# Side-chain swaps in a nanobody against a Persephonella phage-related protein

The site on this target, a phage-related protein from Persephonella (possibly one domain of it), posed a problem of mixed chemistry. Aliphatic side chains from strands and helices lay among acidic and basic ones, so a binder had to cover nonpolar surface while accommodating charges of both signs. All structures and binding effects described here were computed, and none was measured.

Target sequence: MAEILVLTDDKVYRLYILDSVVKDIDKLKDKRSIKSIKIGIGRLAERIPNKPEQWESIKGCENLFELKIKPYRLACYVKGMDILILHIWRVQKNMSKQKRVDIEKACRIAKEVKDEFEKLVRGI

Starting nanobody sequence: QVQLVQSGGGLVQAGGSLRLSCAASVRLRLLSAIGWYRQAPGKQRELVADIDTRGDTNYADSGKGRFTISRDNAKNTVYLQMNRLKPEDTAVYYCHAKDWIDGDENAWGQGTQVTVSS

Backbone model:
Amino acid sequence: MAEILVLTDDKVYRLYILDSVVKDIDKLKDKRSIKSIKIGIGRLAERIPNKPEQWESIKGCENLFELKIKPYRLACYVKGMDILILHIWRVQKNMSKQKRVDIEKACRIAKEVKDEFEKLVRGI
Amino acid sequence: QVQLVQSGGGLVQAGGSLRLSCAASVRLRLLSAIGWYRQAPGKQRELVADIDTRGDTNYADSGKGRFTISRDNAKNTVYLQMNRLKPEDTAVYYCHAKDWIDGDENAWGQGTQVTVSS
């Protein structure tokens, strides 16, 4: 079962992240990418971006959005002021099949964790 | 705000051993580094050992070969095993952690006295 970690709870948005995503970020070999991703996540706690080159809904998956931190994408499940980061992937040129696979994976993960996440948000 | 609660420490004769513990209020996964500093009277606080999220350890020369840092993720606790203690190891030992998302945020434990008699 995926572990949901509380990342911040004292900003405009409350951020949560799956333990697996933290591991995936820390495994990246490029320290600049790690730093850029962490900065982008931190900014999300203050404001959801409103430009499609930064933030876009994932079609076919309710309440699921892409946070775009080139060349990475983070799948974010949004419920009100609570945002769960549940998947990260790298987008490569001419790799549309892999992009589709990662979007489908994010949708599957969202379905698997939705009930646990909503319980955590309510404090039950 | 990460809180760190220390335990362990005390008085021990030279050549003895002590184990320091530090429990975090958050999952250790969300601390980019956690470890120990020490401060002897009249001296600057200095790194003793730390461990990062990958499990990579870093030891200061003064304790290398005698001190071992380890972690228990289930208990959100980090340990410093100190063997073959010397009077020079006498200091207040502080647990220290860096926040995963904001690396400029630092947390410090309350400190514990380690005294090594000759």
């Amino acid at each position: 079962m995926a572990e949901i970690l509380v990342l911040t709870d004292d900003k405009v948005y409350r951020l949560y992240i799956l333990d697996s995503v933290v591991k995936d970020i820390d495994k990246l070999k490029d320290k600049r990418s790690i730093k850029s991703i962490k900065i982008g996540i931190g900014r999300l706690a203050e404001r959801i971006p409103n430009k499609p080159e930064q933030w876009e809904s994932i079609k076919g998956c309710e309440n699921l959005f892409e946070l775009k931190i080139k060349p990475y994408r983070l799948a974010c499940y949004v419920k009100g002021m609570d945002i769960l980061i549940l998947h990260i992937w790298r987008v490569q040129k001419n790799m549309s099949k892999q992009k589709r696979v990662d979007i489908e994976k994010a949708c599957r993960i969202a379905k698997e964790v939705k009930d646990e996440f909503e319980k955590l948000v309510r404090g039950i | 705000q990460v809180q760190l609660v220390q335990s362990g420490g005390g008085l021990v004769q030279a050549g003895g051993s002590l184990r320091l513990s530090c429990a975090a209020s958050v999952r250790l996964r969300l601390l980019s580094a956690i470890g120990w500093y020490r401060q002897a009277p009249g001296k600057q606080r200095e790194l003793v050992a730390d461990i990062d999220t990958r499990g990579d350890t870093n030891y200061a020369d003064s304790g290398k070969g005698r001190f071992t840092i380890s972690r228990d993720n289930a208990k959100n606790t980090v340990y410093l095993q100190m063997n073959r203690l010397k009077p020079e190891d006498t200091a207040v030992y502080y647990c220290h952690a860096k926040d995963w998302i904001d690396g400029d945020e630092n947390a410090w434990g309350q400190g514990t006295q380690v005294t090594v008699s000759s």

Residues were numbered sequentially along each chain, without an antibody numbering scheme. In the starting model, the nanobody's CDR1 loop lay against the target's Leu5, Leu7 and neighboring residues, CDR2 met Asp26, and CDR3 reached across to Lys38 and Ile41. Every swap was made in the nanobody, and each design was built from and compared with the working design, the best one up to that point.

## 1. Serine 32 to glutamate

Predicted engagement of the target persisted essentially unchanged with serine 32 to glutamate. This CDR1 serine had made no steady contact, whereas the longer, acidic glutamate formed a salt bridge with the target's Lys38. The cost of removing water from both charges may have offset the attraction. The swap was not retained.

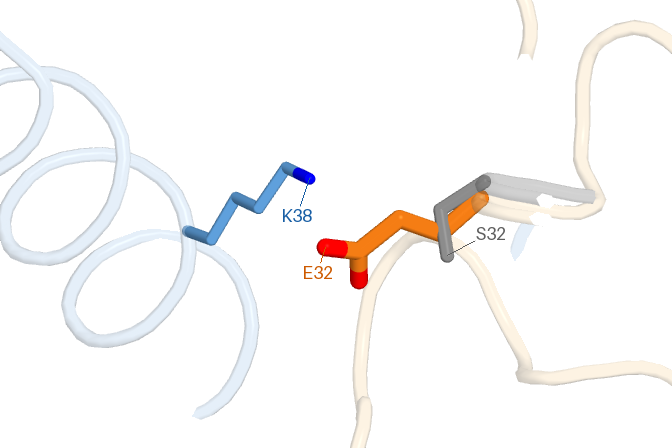
Serine 32 to glutamate beside Lys38, with the old side chain in gray, the new one in orange and target residues in blue. Here and below, any dashes link polar atoms that lie close in one sampled model; the text follows the consensus of the predictions, so the two can differ.

## 2. Arginine 27 to glutamate

Versus the working design, the arginine 27 to glutamate variant was predicted to be the weaker binder and was set aside. In CDR1, Arg27 had paired with the target's Glu3 and rested against Leu5. Glutamate, which shares the charge of Glu3, lost the salt bridge and only grazed Leu5. The nanobody's Arg29 took over Glu3 but left the target's Val22 and Lys23, apparently a poor exchange.

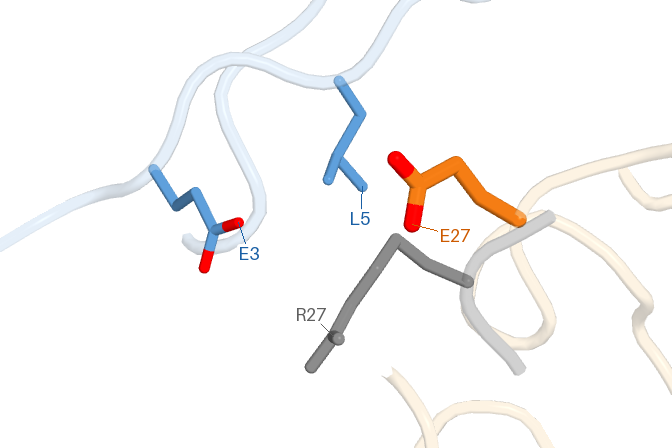
Arginine 27 to glutamate, with the target's Glu3 and Leu5.

## 3. Tryptophan 100 to glutamate

When tryptophan 100 to glutamate was applied, predicted binding weakened sharply, and the variant could not be placed reliably on the target. This CDR3 tryptophan had nestled against the target's Leu7, Ile17, Val22, Ile25, Asp26 and Lys38, with a hydrogen bond to Asp26 and a backbone hydrogen bond to Lys38. Glutamate probably failed to fill this largely nonpolar space and would have brought negative charge toward Asp26. Trp100 stayed.

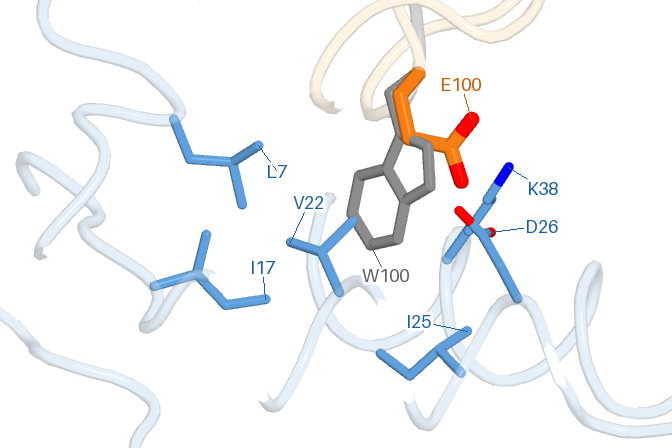
Tryptophan 100 to glutamate, overlaid on the earlier design's pose, with the target's Leu7, Ile17, Val22, Ile25, Asp26 and Lys38.

## 4. Arginine 27 to tryptophan and tryptophan 100 to asparagine

For arginine 27 to tryptophan with tryptophan 100 to asparagine, the computed verdict was strongly unfavorable, and no dependable binding geometry emerged. The pair removed both the charge that had met the target's Glu3 and the large ring beside Ile17 and Ile25. Either loss could have contributed, and neither swap was kept.

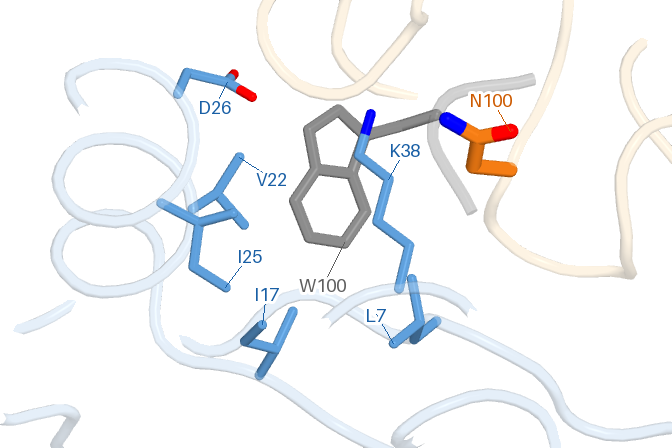
Tryptophan 100 to asparagine, overlaid on the earlier design's pose, with the target's Leu7, Ile17, Val22, Ile25, Asp26 and Lys38.

## 5. Leucine 30 to glycine and arginine 54 to threonine

With leucine 30 to glycine and arginine 54 to threonine, predicted engagement waned. Leu30 in CDR1 had covered the target's Leu5 and Leu7, while glycine offered a backbone hydrogen bond to Val6. In CDR2, Thr54 lay against the target's Asp26 and Lys27, where arginine had only brushed Asp26.

The pose shifted. The nanobody's Leu28 bonded to the backbone of Val6, and Arg29 to the backbone of Leu7 and the charge of Asp9. However, both CDR1 arginines left Leu5, and Arg27 lost Glu3. The new polar contacts seemingly did not repay these losses, and the pair was dropped.

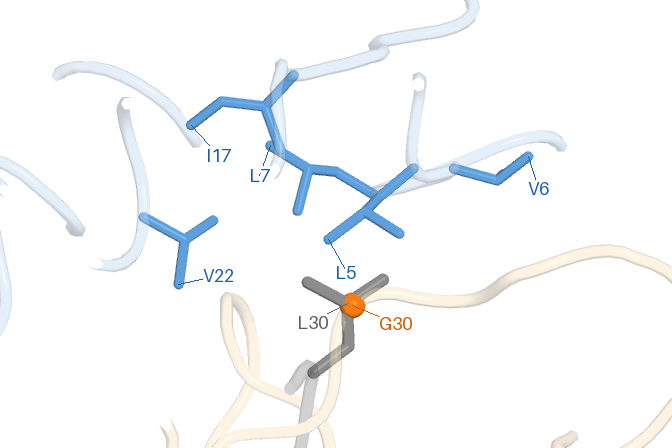
Leucine 30 to glycine, with the target's Leu5, Val6, Leu7, Ile17 and Val22.

## 6. Arginine 29 to methionine

The arginine 29 to methionine variant was predicted to bind more strongly and became the working design. Arg29 in CDR1 had touched the target's Leu5, Val22 and Lys23 and formed a salt bridge with Asp19, but its charge sat close to that of Lys23. Methionine, long and flexible but neutral, lay against the same residues. Relief of the repulsion and a better nonpolar match plausibly outweighed the lost salt bridge.

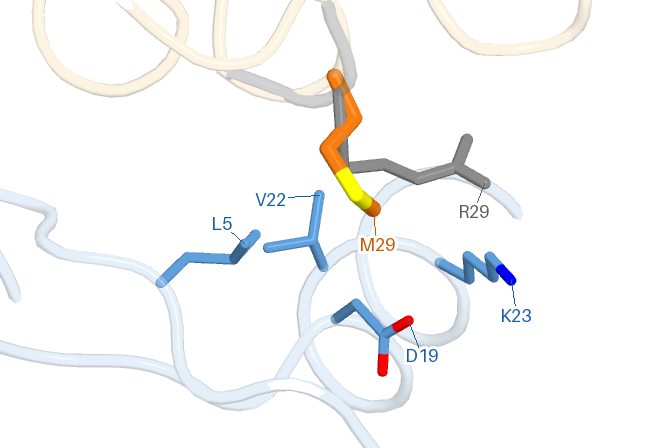
Arginine 29 to methionine, with the target's Leu5, Asp19, Val22 and Lys23.

## 7. Isoleucine 101 to leucine

On applying isoleucine 101 to leucine, modelled binding strengthened, and the swap was carried forward alongside Met29. This CDR3 isoleucine had touched the target's Leu7, Lys38 and Ile41, and leucine kept Lys38 and Ile41 in this model. The contacts did not explain the gain, although branching farther from the backbone may have eased the fit.

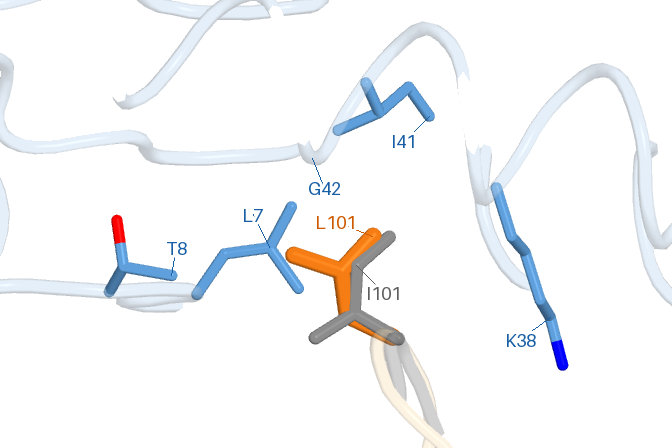
Isoleucine 101 to leucine, with the target's Leu7, Thr8, Lys38, Ile41 and Gly42.

## 8. Leucine 30 to phenylalanine

The computed verdict on leucine 30 to phenylalanine was strongly unfavorable, so leucine remained. In the working design, Leu30 touched only the target's Leu5. The ring extended to Val6 and Leu7 as well, but the nanobody's Trp100 no longer rested against Asp26. Crowding by the rigid ring was possible, though the contacts alone did not account for so large a drop.

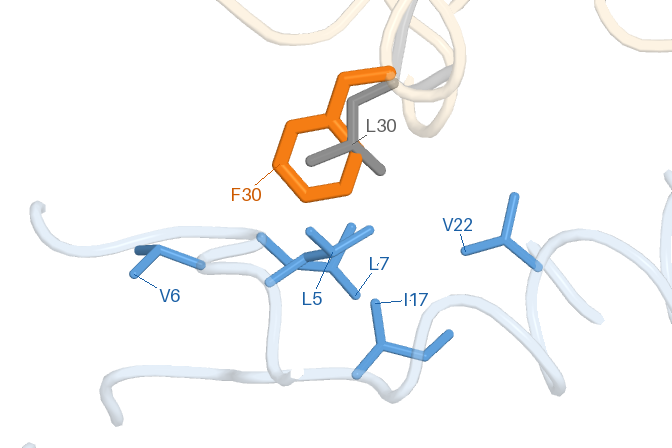
Leucine 30 to phenylalanine, with the target's Leu5, Val6, Leu7, Ile17 and Val22.

## 9. Threonine 53 to tyrosine

Modelled engagement held about level with threonine 53 to tyrosine. The CDR2 threonine had hydrogen-bonded to the target's Asp26, whereas tyrosine leaned against it without that bond. The two kinds of contact appeared to be of similar worth, and the working design kept threonine.

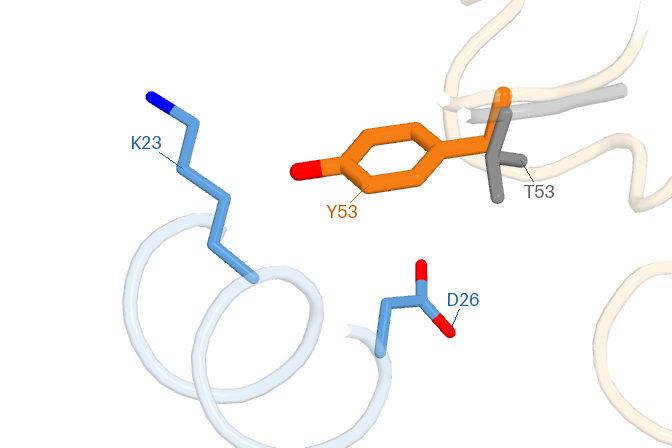
Threonine 53 to tyrosine, with the target's Lys23 and Asp26.

## 10. Arginine 27 to tyrosine and methionine 29 to asparagine

Combining arginine 27 to tyrosine with methionine 29 to asparagine gave a much weaker predicted binder, which was discarded. Tyrosine still met the target's Leu5 but made no salt bridge with Glu3. The short, polar asparagine left Leu5 and scarcely reached Asp19, Val22 and Lys23. The nanobody's Leu30 gained Leu7, while Trp100 lost its close fit against Asp26. CDR1 had given up both a charge pair and nonpolar cover, and their shares in the result could not be separated.

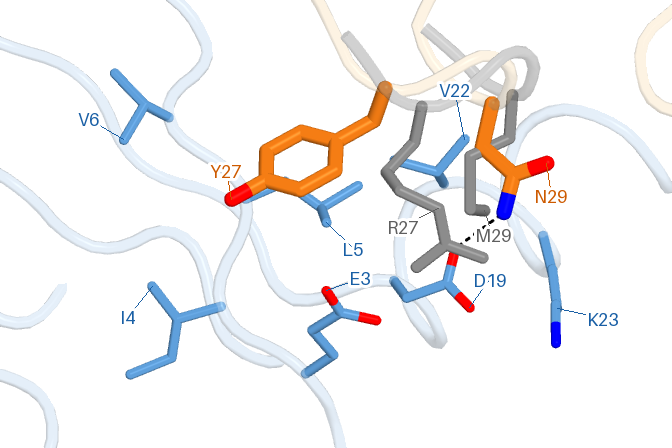
Methionine 29 to asparagine and arginine 27 to tyrosine, with the target's Glu3, Ile4, Leu5, Val6, Asp19, Val22 and Lys23.

## 11. Leucine 101 to methionine and glutamate 105 to tyrosine

When leucine 101 to methionine and glutamate 105 to tyrosine were applied together, predicted binding weakened. Methionine kept the target's Ile41 and traded Lys38 for Leu7. Position 105, also in CDR3, made no lasting contact with either side chain. The visible change was therefore at position 101, but an indirect effect of tyrosine on the loop could not be excluded. Neither swap was adopted.

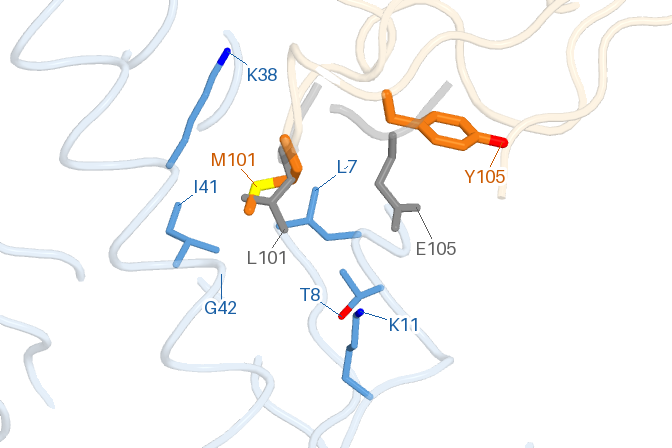
Leucine 101 to methionine and glutamate 105 to tyrosine, with the target's Leu7, Thr8, Lys11, Lys38, Ile41 and Gly42.

## 12. Arginine 54 to phenylalanine and leucine 101 to valine

For arginine 54 to phenylalanine with leucine 101 to valine, the predicted verdict was strongly unfavorable, and the modelled complex was too uncertain to interpret. Arg54 had had no steady partner in the working design, whereas Leu101 had met the target's Lys38 and Ile41. The shorter valine may have underfilled that space, although it was not tested alone. The pair was dropped.

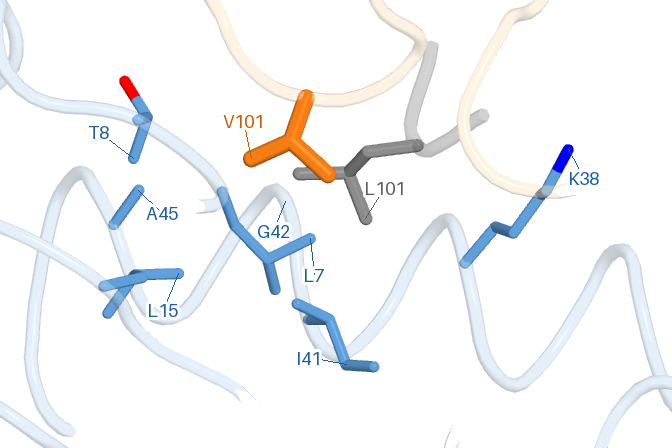
Leucine 101 to valine, with the target's Leu7, Thr8, Leu15, Lys38, Ile41, Gly42 and Ala45.

## 13. Arginine 27 to tyrosine and leucine 101 to phenylalanine

Predicted engagement fell steeply with arginine 27 to tyrosine and leucine 101 to phenylalanine, again without a trustworthy pose. Tyrosine could not supply a positive charge for the target's Glu3, and phenylalanine put a bulkier group where leucine had met Lys38 and Ile41. Both may have mattered, and neither was retained.

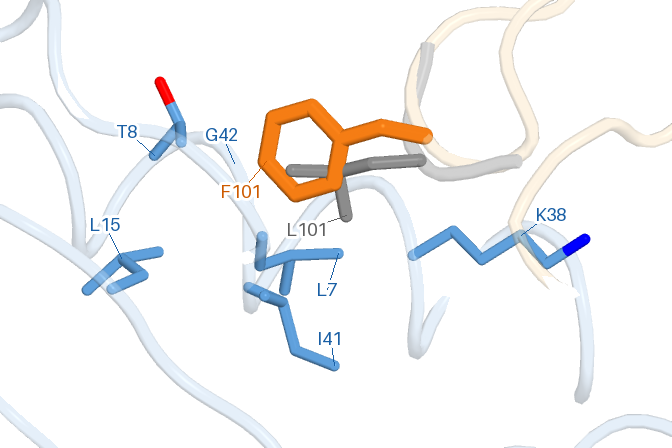
Leucine 101 to phenylalanine, with the target's Leu7, Thr8, Leu15, Lys38, Ile41 and Gly42.

## 14. Arginine 54 to methionine and leucine 101 to phenylalanine

The design with arginine 54 to methionine and leucine 101 to phenylalanine was a weaker predicted binder than the working design and was set aside. Met54 made new contact with the target's Asp26 and Lys27. Phe101 kept Ile41 and reached Leu7 and Gly42 but left Lys38, while the nanobody's Met29 lost Asp19. The decline was milder than in design 13, which also carried Phe101, consistent with a benefit from keeping Arg27.

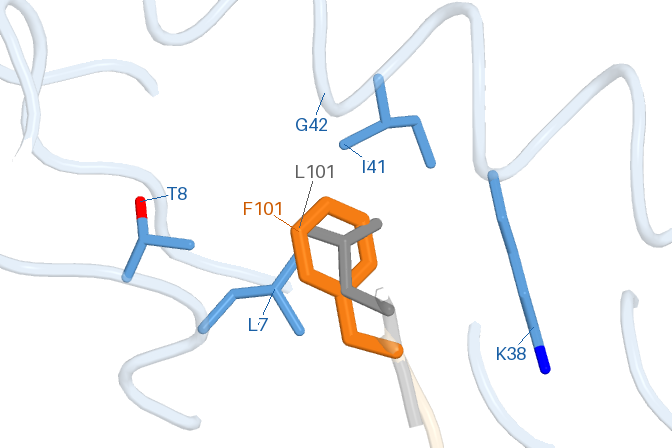
Leucine 101 to phenylalanine, with the target's Leu7, Thr8, Lys38, Ile41 and Gly42.

## 15. Serine 32 to glutamate and threonine 53 to lysine

With serine 32 to glutamate and threonine 53 to lysine applied, computed binding strengthened, and both swaps entered the working design. Glu32 again formed the salt bridge to the target's Lys38 that serine had lacked, though it sat near the like charge of Asp26. Lys53 replaced threonine's hydrogen bond with a salt bridge and side-chain contact to Asp26, while the nanobody's Trp100 ceased to press against that residue.

Glu32 alone had made little predicted difference in design 1, so lysine may have supplied the gain or offset the repulsion between the acids. Lys53 was never tested alone, leaving the credit with the pair.

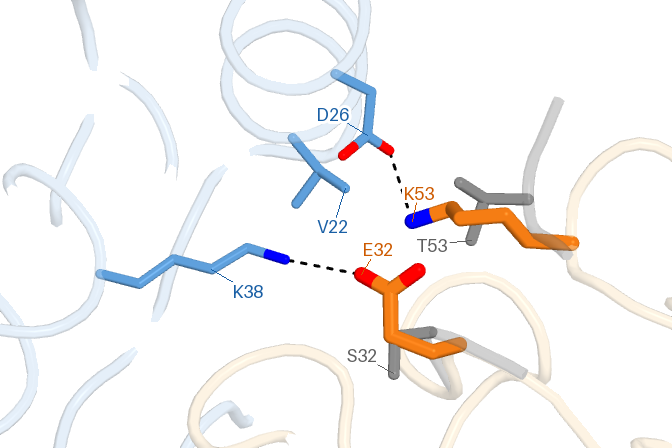
Threonine 53 to lysine and serine 32 to glutamate, with the target's Val22, Asp26 and Lys38.

## 16. Arginine 54 to phenylalanine

The computed verdict on arginine 54 to phenylalanine was neutral, and arginine stayed. It had only skimmed the target's Asp26, and the ring settled against that residue without evident benefit. This tolerance pointed to valine as the likelier cause of the drop in design 12, although the backgrounds differed.

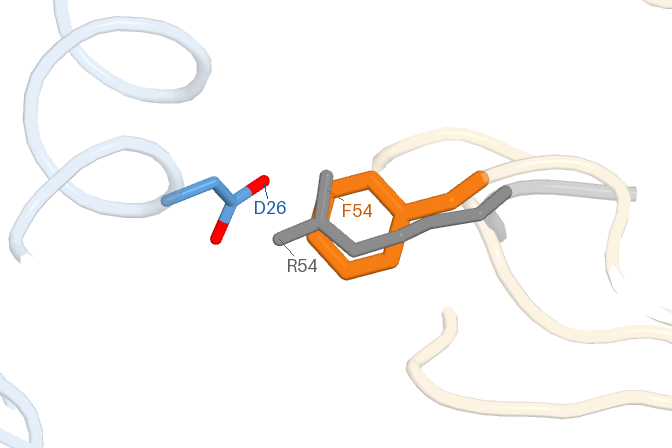
Arginine 54 to phenylalanine, with the target's Asp26.

## 17. Lysine 98 to isoleucine

Predicted engagement was little changed by lysine 98 to isoleucine. Neither side chain at this CDR3 position made steady contact with the target, which probably explained why removing the charge mattered so little. The swap was not carried forward.

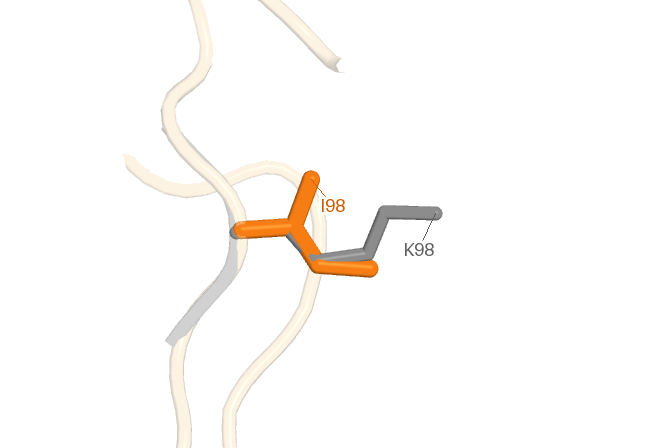
Lysine 98 to isoleucine, with no target residue close enough to be drawn.

## 18. Alanine 33 to threonine

The alanine 33 to threonine variant was predicted to bind about as well as the working design. This CDR1 position had no lasting contact before or after, so the added hydroxyl and methyl groups apparently found no partner on the target. Alanine was kept.

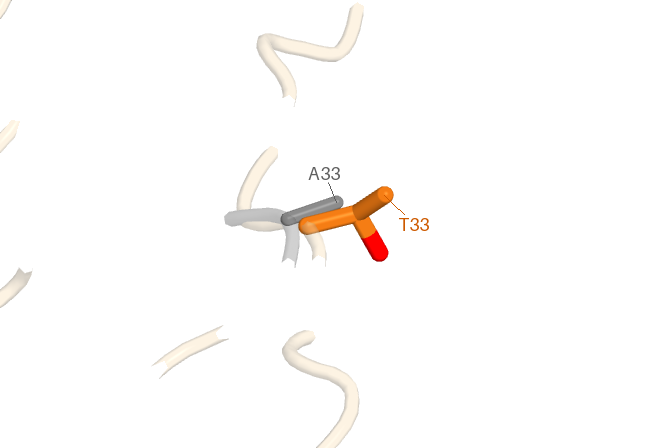
Alanine 33 to threonine, with no target residue close enough to be drawn.

## The final design and what the predictions favored

The best design overall was design 15, which carried Met29, Glu32, Lys53 and Leu101. It was predicted to bind far better than the starting nanobody, and its interface was modelled with confidence.

Final nanobody sequence: QVQLVQSGGGLVQAGGSLRLSCAASVRLMLLEAIGWYRQAPGKQRELVADIDKRGDTNYADSGKGRFTISRDNAKNTVYLQMNRLKPEDTAVYYCHAKDWLDGDENAWGQGTQVTVSS

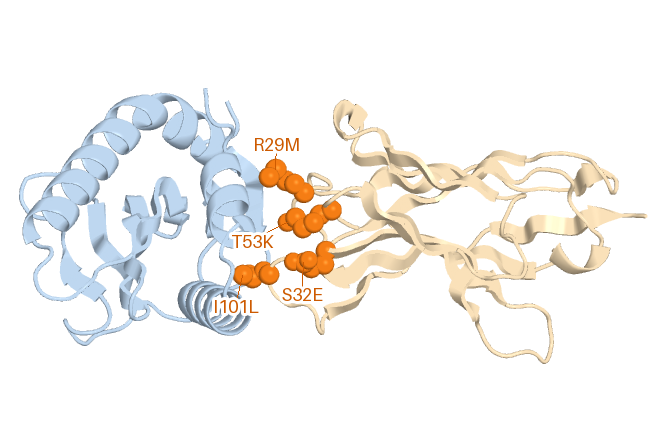
The whole final complex, with the target in pale blue, the nanobody in pale orange and the side chains that differ from the start as orange spheres.

The predictions favored a nonpolar center built around the nanobody's Trp100, whose large ring covered the target's Leu7, Ile17, Val22 and Ile25 while the residue hydrogen-bonded to Asp26 and Lys38. Beside it, leucine was the preferred side chain at position 101, meeting Leu7, Lys38 and Ile41 in the final model, and at position 30, over Leu5. Position 29 favored a long, neutral methionine between Leu5, Val22 and Lys23.

Around this center, the predictions favored complementary charges: the nanobody's Arg27 for the target's Glu3, and Lys53 with Glu32, as a pair, for Asp26 and Lys38. The single swaps at positions 33, 54 and 98 offered no predicted gain. The features to avoid were a small polar or acidic residue at position 100, loss of the positive charge at 27, a positive charge at 29 beside Lys23, and an aromatic ring at 30. Designs with glycine at 30, asparagine at 29, or valine, methionine or phenylalanine at 101 also had weaker predicted binding, although each carried a second swap.